Reading mutations in a minibinder against a Bacillus ImmA/IrrE metallo-endopeptidase

The starting design is a 92-residue minibinder that lays its second and third helices against an ImmA/IrrE family metallo-endopeptidase from Bacillus. All structures and binding outcomes here are computed, not measured.

Target sequence: MDIAYRSNLKVEFLNISSRYYAGTIIIDNRLSPQEQWQDFGHELCHALRHEGNQLIMPPLFRELQEMQAKRFAYKFCIPTFMLRKIKLTTENDLIKDISLAFKVTYNFARSRLLYRV

Starting binder sequence: LSRPIILSPDITQDEIQELIDDAQALETVADVVSFGVRLRDAEEEAARKVNEKYKNDDEKAIELLLRLDAKADQIWDAVAEQGFEAIWLENQ

Here is the predicted structure of the unmutated complex.
Amino acid sequence: MDIAYRSNLKVEFLNISSRYYAGTIIIDNRLSPQEQWQDFGHELCHALRHEGNQLIMPPLFRELQEMQAKRFAYKFCIPTFMLRKIKLTTENDLIKDISLAFKVTYNFARSRLLYRV
Amino acid sequence: LSRPIILSPDITQDEIQELIDDAQALETVADVVSFGVRLRDAEEEAARKVNEKYKNDDEKAIELLLRLDAKADQIWDAVAEQGFEAIWLENQ
């Protein structure tokens, strides 16, 4: 939330799916705090990288941008340098430890680990 | 203080690493956002040049745009991660 304030981006919580539109990041108010954080990272990529961007041919443009936003969200919510600092206990699931440490959902943490870059 | 960001499909890994290092040195949210906007502008300019040079060869243009995209992704990873760190530092 602080990053949006300092960049003059607006953040609104509404009962619609999360999206980026015209300087405003809309976060789905119906989601859990973890899902809202993940969606914020996703939409921030659209705000920073994709605002007014026409880099790729029209047929693939939307799919490429969504893949980029997904990658950005993984790195923004669970940075590699922070991930290296996580210590395991012998009795804990690594995915659960990451989910708790970075305040993301279990499935998001699992996907981040499988996304190896 | 800030160097211009210049991208192309032929940018070398050493040049990419220099930009990654620049991103990793940013300390404030404002600086991260500013770097991100400059990186986006450089990406757009590089894509514009590819499209103009190869406006009669769509297959080549697509190849180079995808290469540019893959190389720029490495730098955008650093921007995303530095965004997290900048928020952390400002909340200490």
């Amino acid at each position: 939330m602080d990053i949006a304030y300092r960049s003059n981006l607006k953040v609104e919580f509404l009962n619609i799916s999360s999206r980026y539109y015209a300087g405003t990041i809309i976060i789905d108010n119906r989601l859990s705090p973890q899902e809202q954080w993940q969606d914020f990272g996703h939409e921030l990529c659209h705000a920073l990288r994709h605002e007014g961007n026409q880099l790729i041919m029209p047929p693939l443009f939307r799919e490429l941008q969504e893949m980029q936003a997904k990658r950005f969200a993984y790195k923004f919510c669970i940075p590699t340098f922070m991930l290296r600092k996580i210590k395991l206990t012998t009795e804990n699931d690594l995915i659960k430890d990451i989910s708790l440490a970075f305040k993301v959902t279990y499935n998001f943490a699992r996907s981040r680990l499988l996304y190896r870059v | 203080l800030s160097r211009p960001i210049i991208l192309s499909p032929d940018i070398t890994q050493d040049e990419i690493q220099e930009l990654i290092d620049d991103a990793q040195a940013l300390e404030t949210v404002a600086d991260v956002v500013s770097f991100g906007v400059r990186l986006r502008d450089a990406e757009e300019e590089a894509a514009r040049k590819v499209n103009e040079k190869y406006k009669n060869d769509d297959e080549k243009a697509i190849e180079l745009l995808l290469r540019l995209d893959a190389k720029a992704d490495q730098i955008w990873d650093a921007v995303a991660e530095q965004g997290f760190e900048a928020i952390w530092l400002e909340n200490q």

On the binder's second helix, Val29 and Val33 meet the target's N-terminal helix, while Arg40 and Glu43 lie by target Arg49. On the third helix, Asp69, Asp73, Asp77 and Glu81 face a positive strip formed by target Arg49, Arg71 and Lys75. Alongside them, binder Trp76, Ala80 and Phe84 cover a nonpolar surface that includes target Leu48, Phe72 and Phe76. Each variant is made from the running best, initially this design, and compared with it.

The first variant changes tryptophan 76 to proline, and the bottom line is far poorer predicted binding. The tryptophan rests against target Leu48, Arg49 and Phe72, whereas with proline the binder cannot be placed reliably. Proline removes a broad aromatic surface and lacks the backbone NH that a helix needs, so both packing and helix shape may suffer. Tryptophan stays.

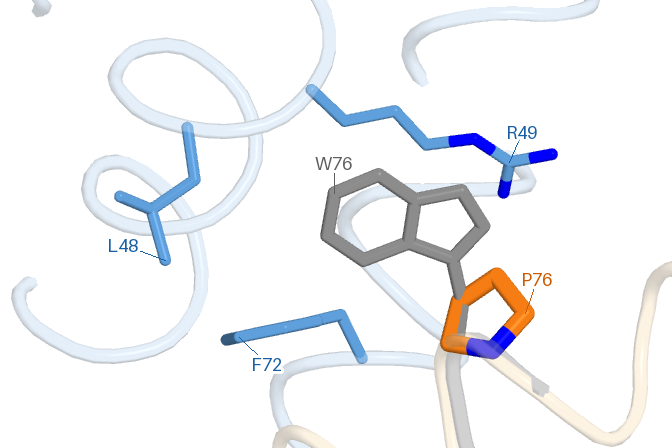
Tryptophan 76 (gray) to proline (orange), overlaid on the earlier pose, with target Leu48, Arg49 and Phe72 in blue. Each close-up shows one of several predicted models, with close polar atoms joined by dashes; the text follows the consensus of the predictions, so the two can differ.

With valine 33 to isoleucine, predicted binding to the target is improved. This second-helix position keeps its contact with target Ser7 and now also reaches target Leu48. The extra methyl group may add useful nonpolar packing in this setting, though a new contact alone does not establish the cause. The variant becomes the running best.

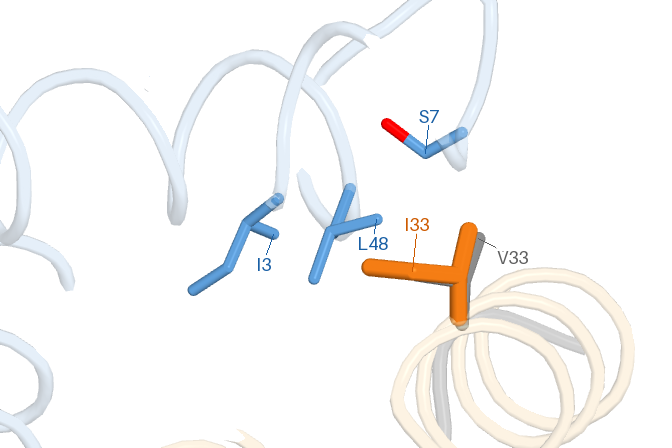
Valine 33 to isoleucine, with target Ile3, Ser7 and Leu48.

Should the binder carry glutamate 44 to asparagine, its affinity is expected to rise. The shorter, neutral side chain on the second helix leaves target Asn53 for Ile56 in the same loop. Binder Arg48 also meets that isoleucine, and binder Asp69 gains a backbone hydrogen bond to target Arg49, suggesting a snugger fit in this region. Asn44 is carried forward.

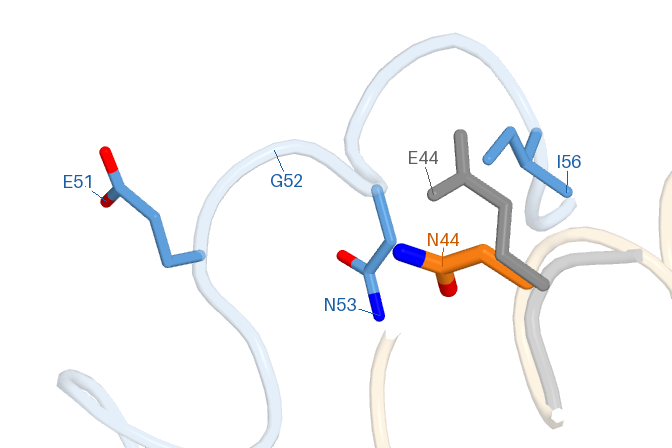
Glutamate 44 to asparagine, beside target Glu51, Gly52, Asn53 and Ile56.

When you put asparagine 44 to glutamine and phenylalanine 84 to valine into the binder, predicted affinity falls. Gln44 trades target Ile56 for Asn53 and a hydrogen bond to the backbone of target Glu51. Val84 keeps target Phe76 and Pro79 and gains Trp37, but loses Cys77 and Phe102. The neighbouring contacts gained with Asn44 also vanish. Either mutation could be responsible, and neither is kept.

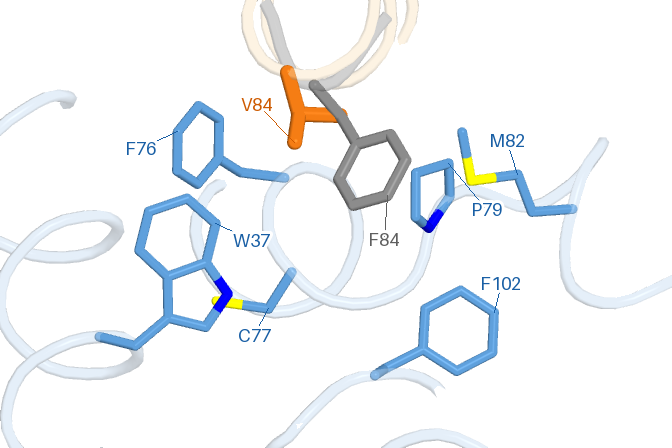
Phenylalanine 84 to valine, among target Trp37, Phe76, Cys77, Pro79 and Phe102.

The bottom line on aspartate 31 to glutamate with arginine 40 to glutamate is much poorer predicted binding. Binder Asp31 has no lasting target contact, but Arg40 hydrogen-bonds to the backbone of target Ala47 and Leu48 and lies against Arg49 and Glu51. The variant yields no trustworthy arrangement of the complex. The charge reversal is the likelier cause, since glutamate cannot donate hydrogen bonds to backbone carbonyls. Both mutations are dropped.

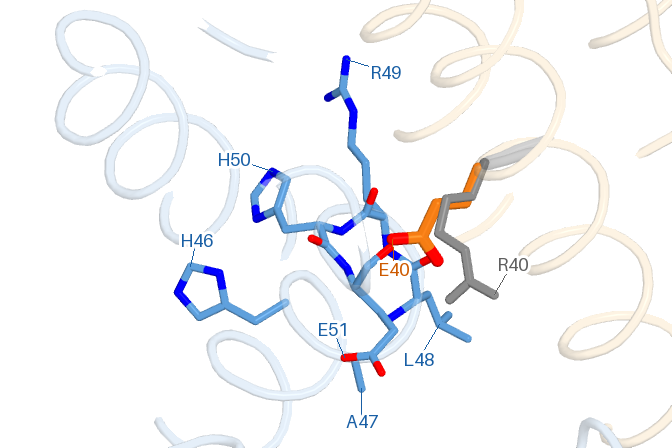
Arginine 40 to glutamate, overlaid on the earlier pose, with target His46 through Glu51.

Under glutamate 43 to aspartate, modelled binding is preserved. The shortened second-helix side chain loses its salt bridge to target Arg49, and binder Asp69 loses its own bridge to that arginine, while binder Phe84 picks up target Met82. These ion pairs appear dispensable, perhaps because binder Asp73 also pairs with Arg49. The running best is unchanged.

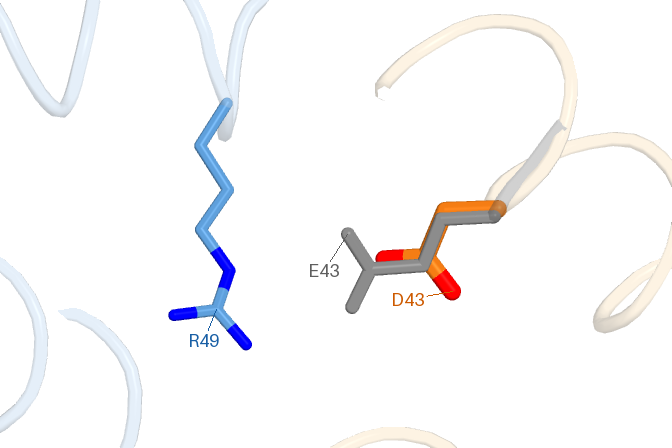
Glutamate 43 to aspartate, with target Arg49.

Should the binder carry both aspartate 69 to alanine and phenylalanine 84 to histidine, its affinity is predicted to rise. Both sit on the third helix. Ala69 keeps the backbone hydrogen bond to target Arg49 but gives up the salt bridge, along with contacts to target Leu64 and Gln68. His84 still lies on target Phe76 and Pro79, exchanges Cys77 and Phe102 for Met82, and adds a hydrogen bond to the Phe76 backbone. A ring that both packs and bonds may suit this patch, and alanine may ease crowding among the binder's acids, but the two effects cannot be separated. Both enter the running best.

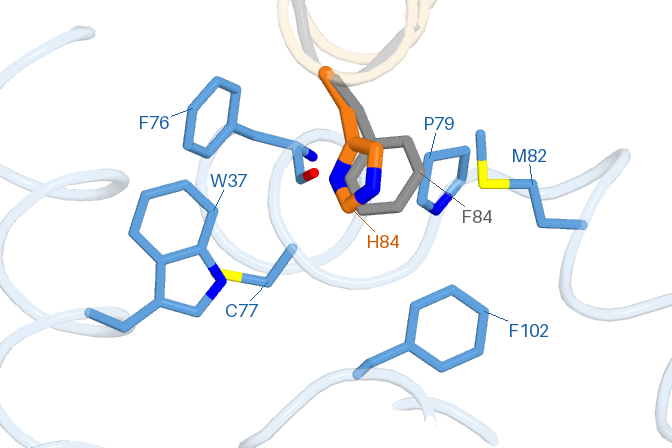
Phenylalanine 84 to histidine, among target Phe76, Cys77, Pro79, Met82 and Phe102.

When you change alanine 47 to methionine in the binder, computed affinity holds. From the second helix, alanine only grazes target Ile56 and Met57, while methionine settles against both. The added packing may be offset by the cost of ordering a flexible side chain against a loop. Alanine remains.

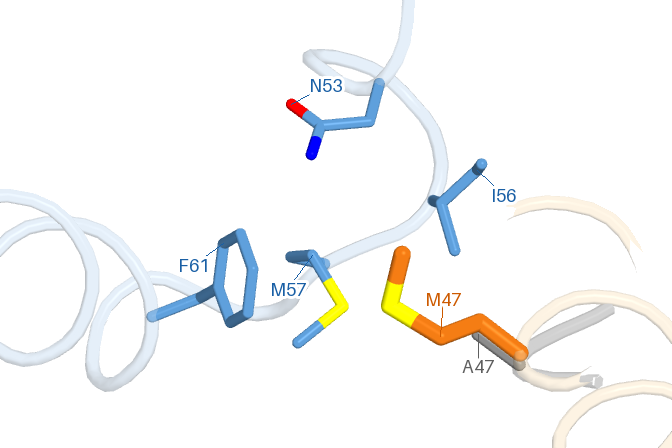
Alanine 47 to methionine, near target Asn53, Ile56, Met57 and Phe61.

For aspartate 77 to glutamine, the prediction is poorer binding. On the third helix, Asp77 forms salt bridges with target Arg71 and Lys75. Glutamine offers hydrogen bonds to target Lys75 and Tyr115 instead, and binder Asp73 stops packing against Arg71. Although binder Glu81 gains a bridge to Lys75, a negative charge between the two basic residues seems to be worth more. Aspartate is retained.

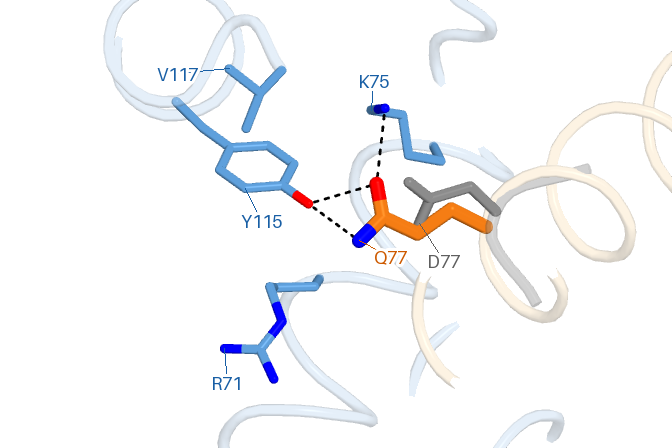
Aspartate 77 to glutamine, with target Arg71, Lys75 and Tyr115.

Predicted binding under isoleucine 33 to valine is about the same. Restoring the starting residue exchanges target Leu48 for Ile3 and keeps Ser7, while binder His84 gains target Cys77. The earlier advantage of isoleucine does not show here, so it may depend on the rest of the interface, but the contacts do not settle why. Ile33 stays in the running best.

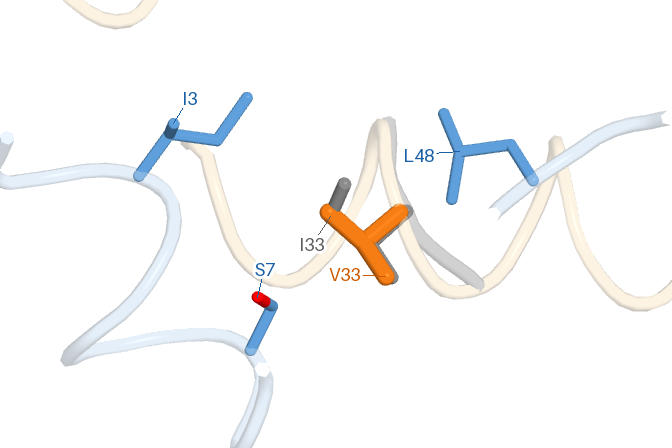
Isoleucine 33 to valine, with target Ile3, Ser7 and Leu48.

Should the binder carry arginine 48 to valine and leucine 65 to phenylalanine, its affinity is expected to hold steady. Val48, on the second helix, sits against target Ile56, which the arginine only brushes. Phe65, on the third, extends from target Phe61 to Met57 and Pro58. Covering more of this nonpolar loop brings no evident gain, and the pair is set aside.

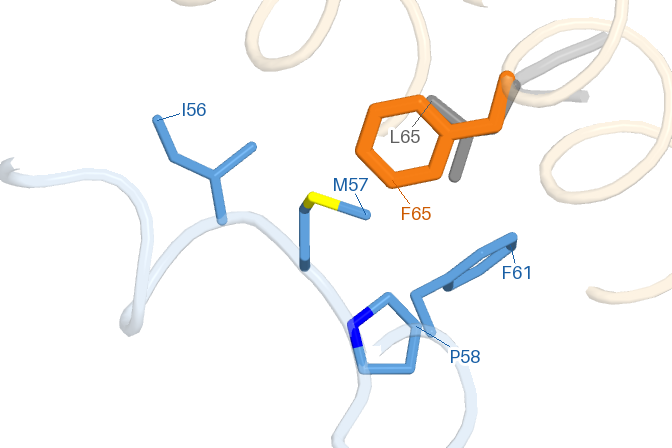
Leucine 65 to phenylalanine, beside target Ile56, Met57, Pro58 and Phe61.

When you introduce glutamate 85 to glutamine, predicted affinity is essentially unchanged. Both side chains lean on target Phe81 from late in the third helix. Their shapes are similar, so the contact probably has little need of the charge. Glutamate is kept.

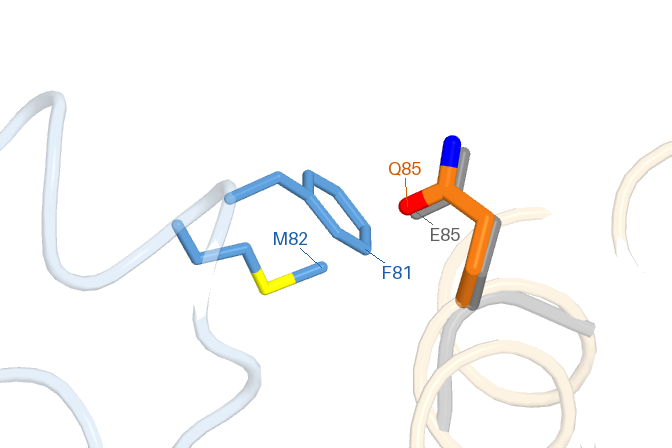
Glutamate 85 to glutamine, with target Phe81 and Met82.

The bottom line on lysine 53 to alanine is that modelled binding is unaffected. Neither residue makes a stable contact with the target from this second-helix position, which likely explains the indifference. The mutation is not carried forward.

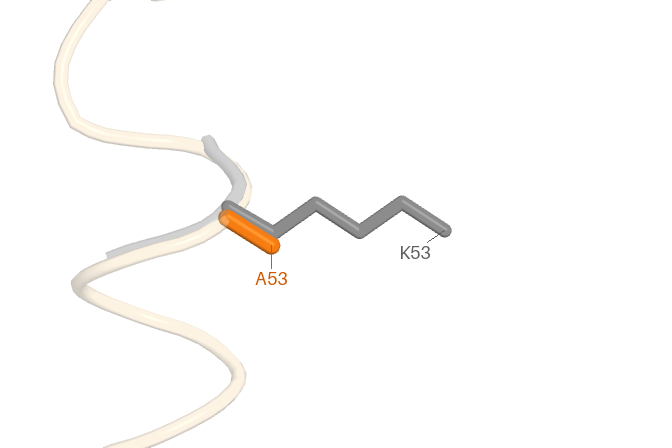
Lysine 53 to alanine, with no target residue near enough to draw.

With aspartate 73 to serine and glutamate 85 to leucine, predicted binding is preserved. Ser73 replaces the salt bridges to target Arg49 and Arg71 with a hydrogen bond to Arg49, and still touches Arg71. Leu85 maintains the contact with target Phe81. Elsewhere, binder Asn44 and Asn51 let go of target Ile56. The contacts do not explain why these losses are tolerated, and one mutation could be masking the other. The running best stands.

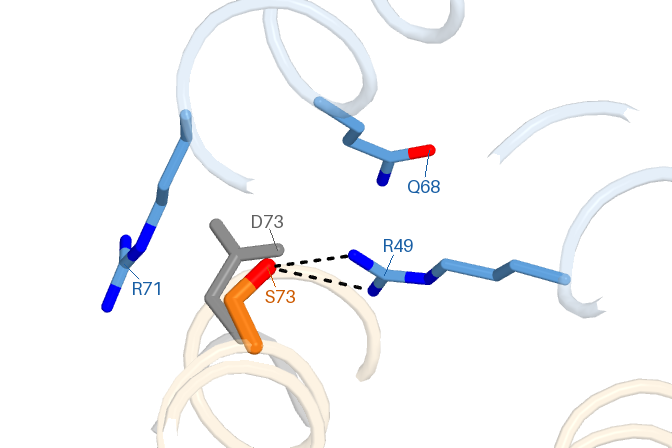
Aspartate 73 to serine, with target Arg49, Gln68 and Arg71.

If the binder carries alanine 47 to serine and glutamine 74 to glutamate, its computed affinity holds steady. Ser47 loses alanine's faint contact with target Ile56 and Met57, and position 74, on the third helix, only skims target Arg71 either way. The new acid forms no salt bridge, probably because it is too peripheral. Neither mutation is adopted.

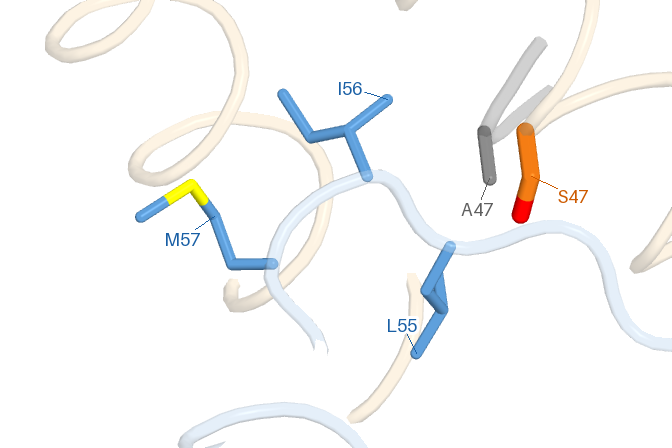
Alanine 47 to serine, near target Leu55, Ile56 and Met57.

When you put isoleucine 33 to leucine and arginine 40 to leucine into the binder, predicted affinity falls sharply. Leu33 still meets target Ser7 and Leu48, but Leu40 loses the hydrogen bonds to the target backbone and touches only Arg49. The binder shifts, losing contacts with target Ile56 and Phe61. This points to position 40, where leucine has no polar group to stand in for arginine's. The variant is discarded.

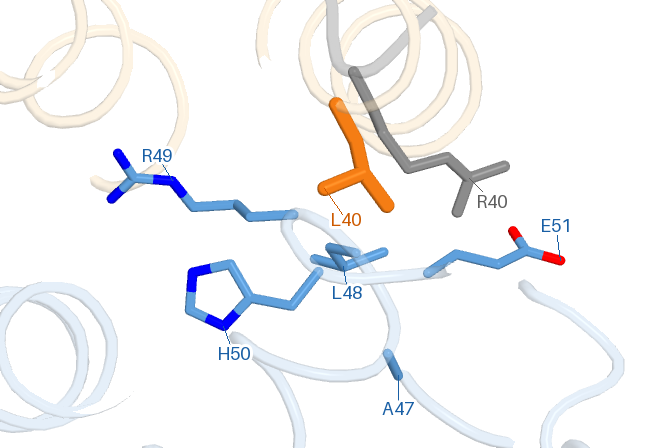
Arginine 40 to leucine, with target Ala47 through Glu51.

For arginine 40 to aspartate, the bottom line is far poorer predicted binding. Where arginine bonds to the backbone of target Ala47 and Leu48, aspartate leaves the binder without a dependable placement. This mutation isolates position 40. Since glutamate and leucine also appear in much poorer variants, the site probably needs arginine's reach and hydrogen-bond donors, beyond simply avoiding a negative charge. Arg40 stays.

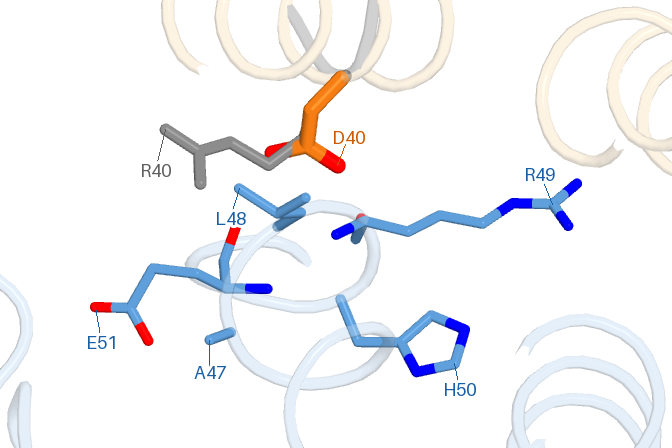
Arginine 40 to aspartate, overlaid on the earlier pose, with target Ala47 through Glu51.

Under isoleucine 33 to leucine with leucine 66 to methionine, modelled binding is maintained. Leu33 keeps target Leu48 but loses Ser7, Met66 on the third helix meets target Phe61 as leucine does, and binder His84 gains target Cys77. The tolerance of Leu33 here supports attributing the earlier steep drop to Leu40. The running best does not change.

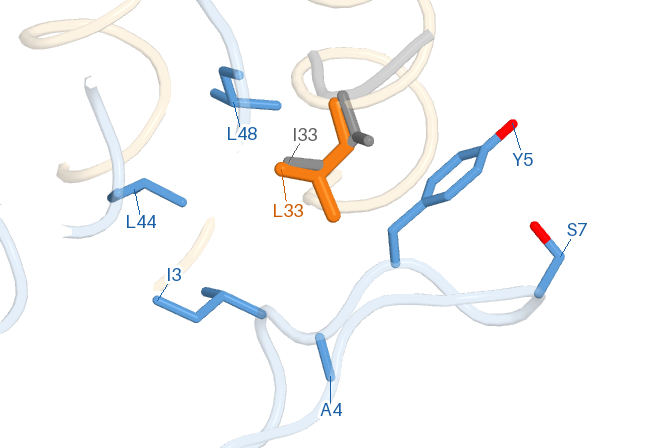
Isoleucine 33 to leucine, with target Ile3, Ser7, Leu44 and Leu48.

The best design overall combines valine 33 to isoleucine, glutamate 44 to asparagine, aspartate 69 to alanine and phenylalanine 84 to histidine. It is predicted to bind far better than the start, and its interface is modelled with confidence.

Final binder sequence: LSRPIILSPDITQDEIQELIDDAQALETVADVISFGVRLRDAENEAARKVNEKYKNDDEKAIELLLRLAAKADQIWDAVAEQGHEAIWLENQ

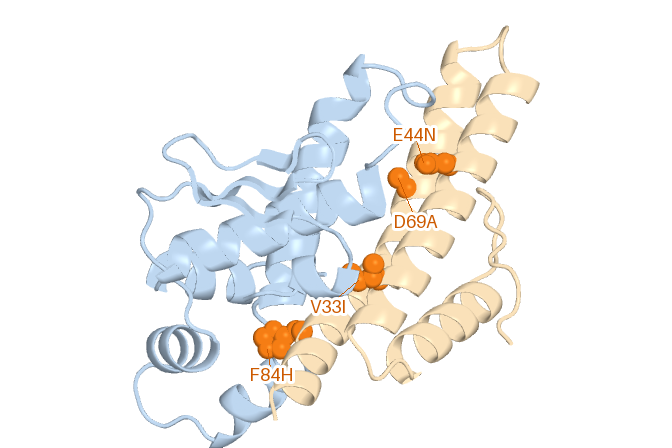
The final complex, with the target in pale blue, the binder in pale orange and the side chains that differ from the start as orange spheres.

Against this target, the predictions favor arginine at binder position 40, bonding to the backbone of target Ala47 and Leu48, and aspartate at 77, bridging target Arg71 and Lys75. They also favor keeping Trp76 against target Leu48, Arg49 and Phe72, although proline is the only alternative examined. A short, neutral asparagine suits position 44 beside target Ile56. Alanine at 69 and a hydrogen-bonding histidine ring at 84 are favored as a pair, while position 33 accepts several branched nonpolar side chains.

The changes to avoid are an acid or leucine at binder position 40, proline at 76, loss of the charge at 77, and glutamine at 44 combined with valine at 84. Extra nonpolar contact from positions 47, 48 and 65 brings no predicted benefit, and the salt bridge from 43 appears optional, so a contact gained or lost is not enough to tell how a variant will fare.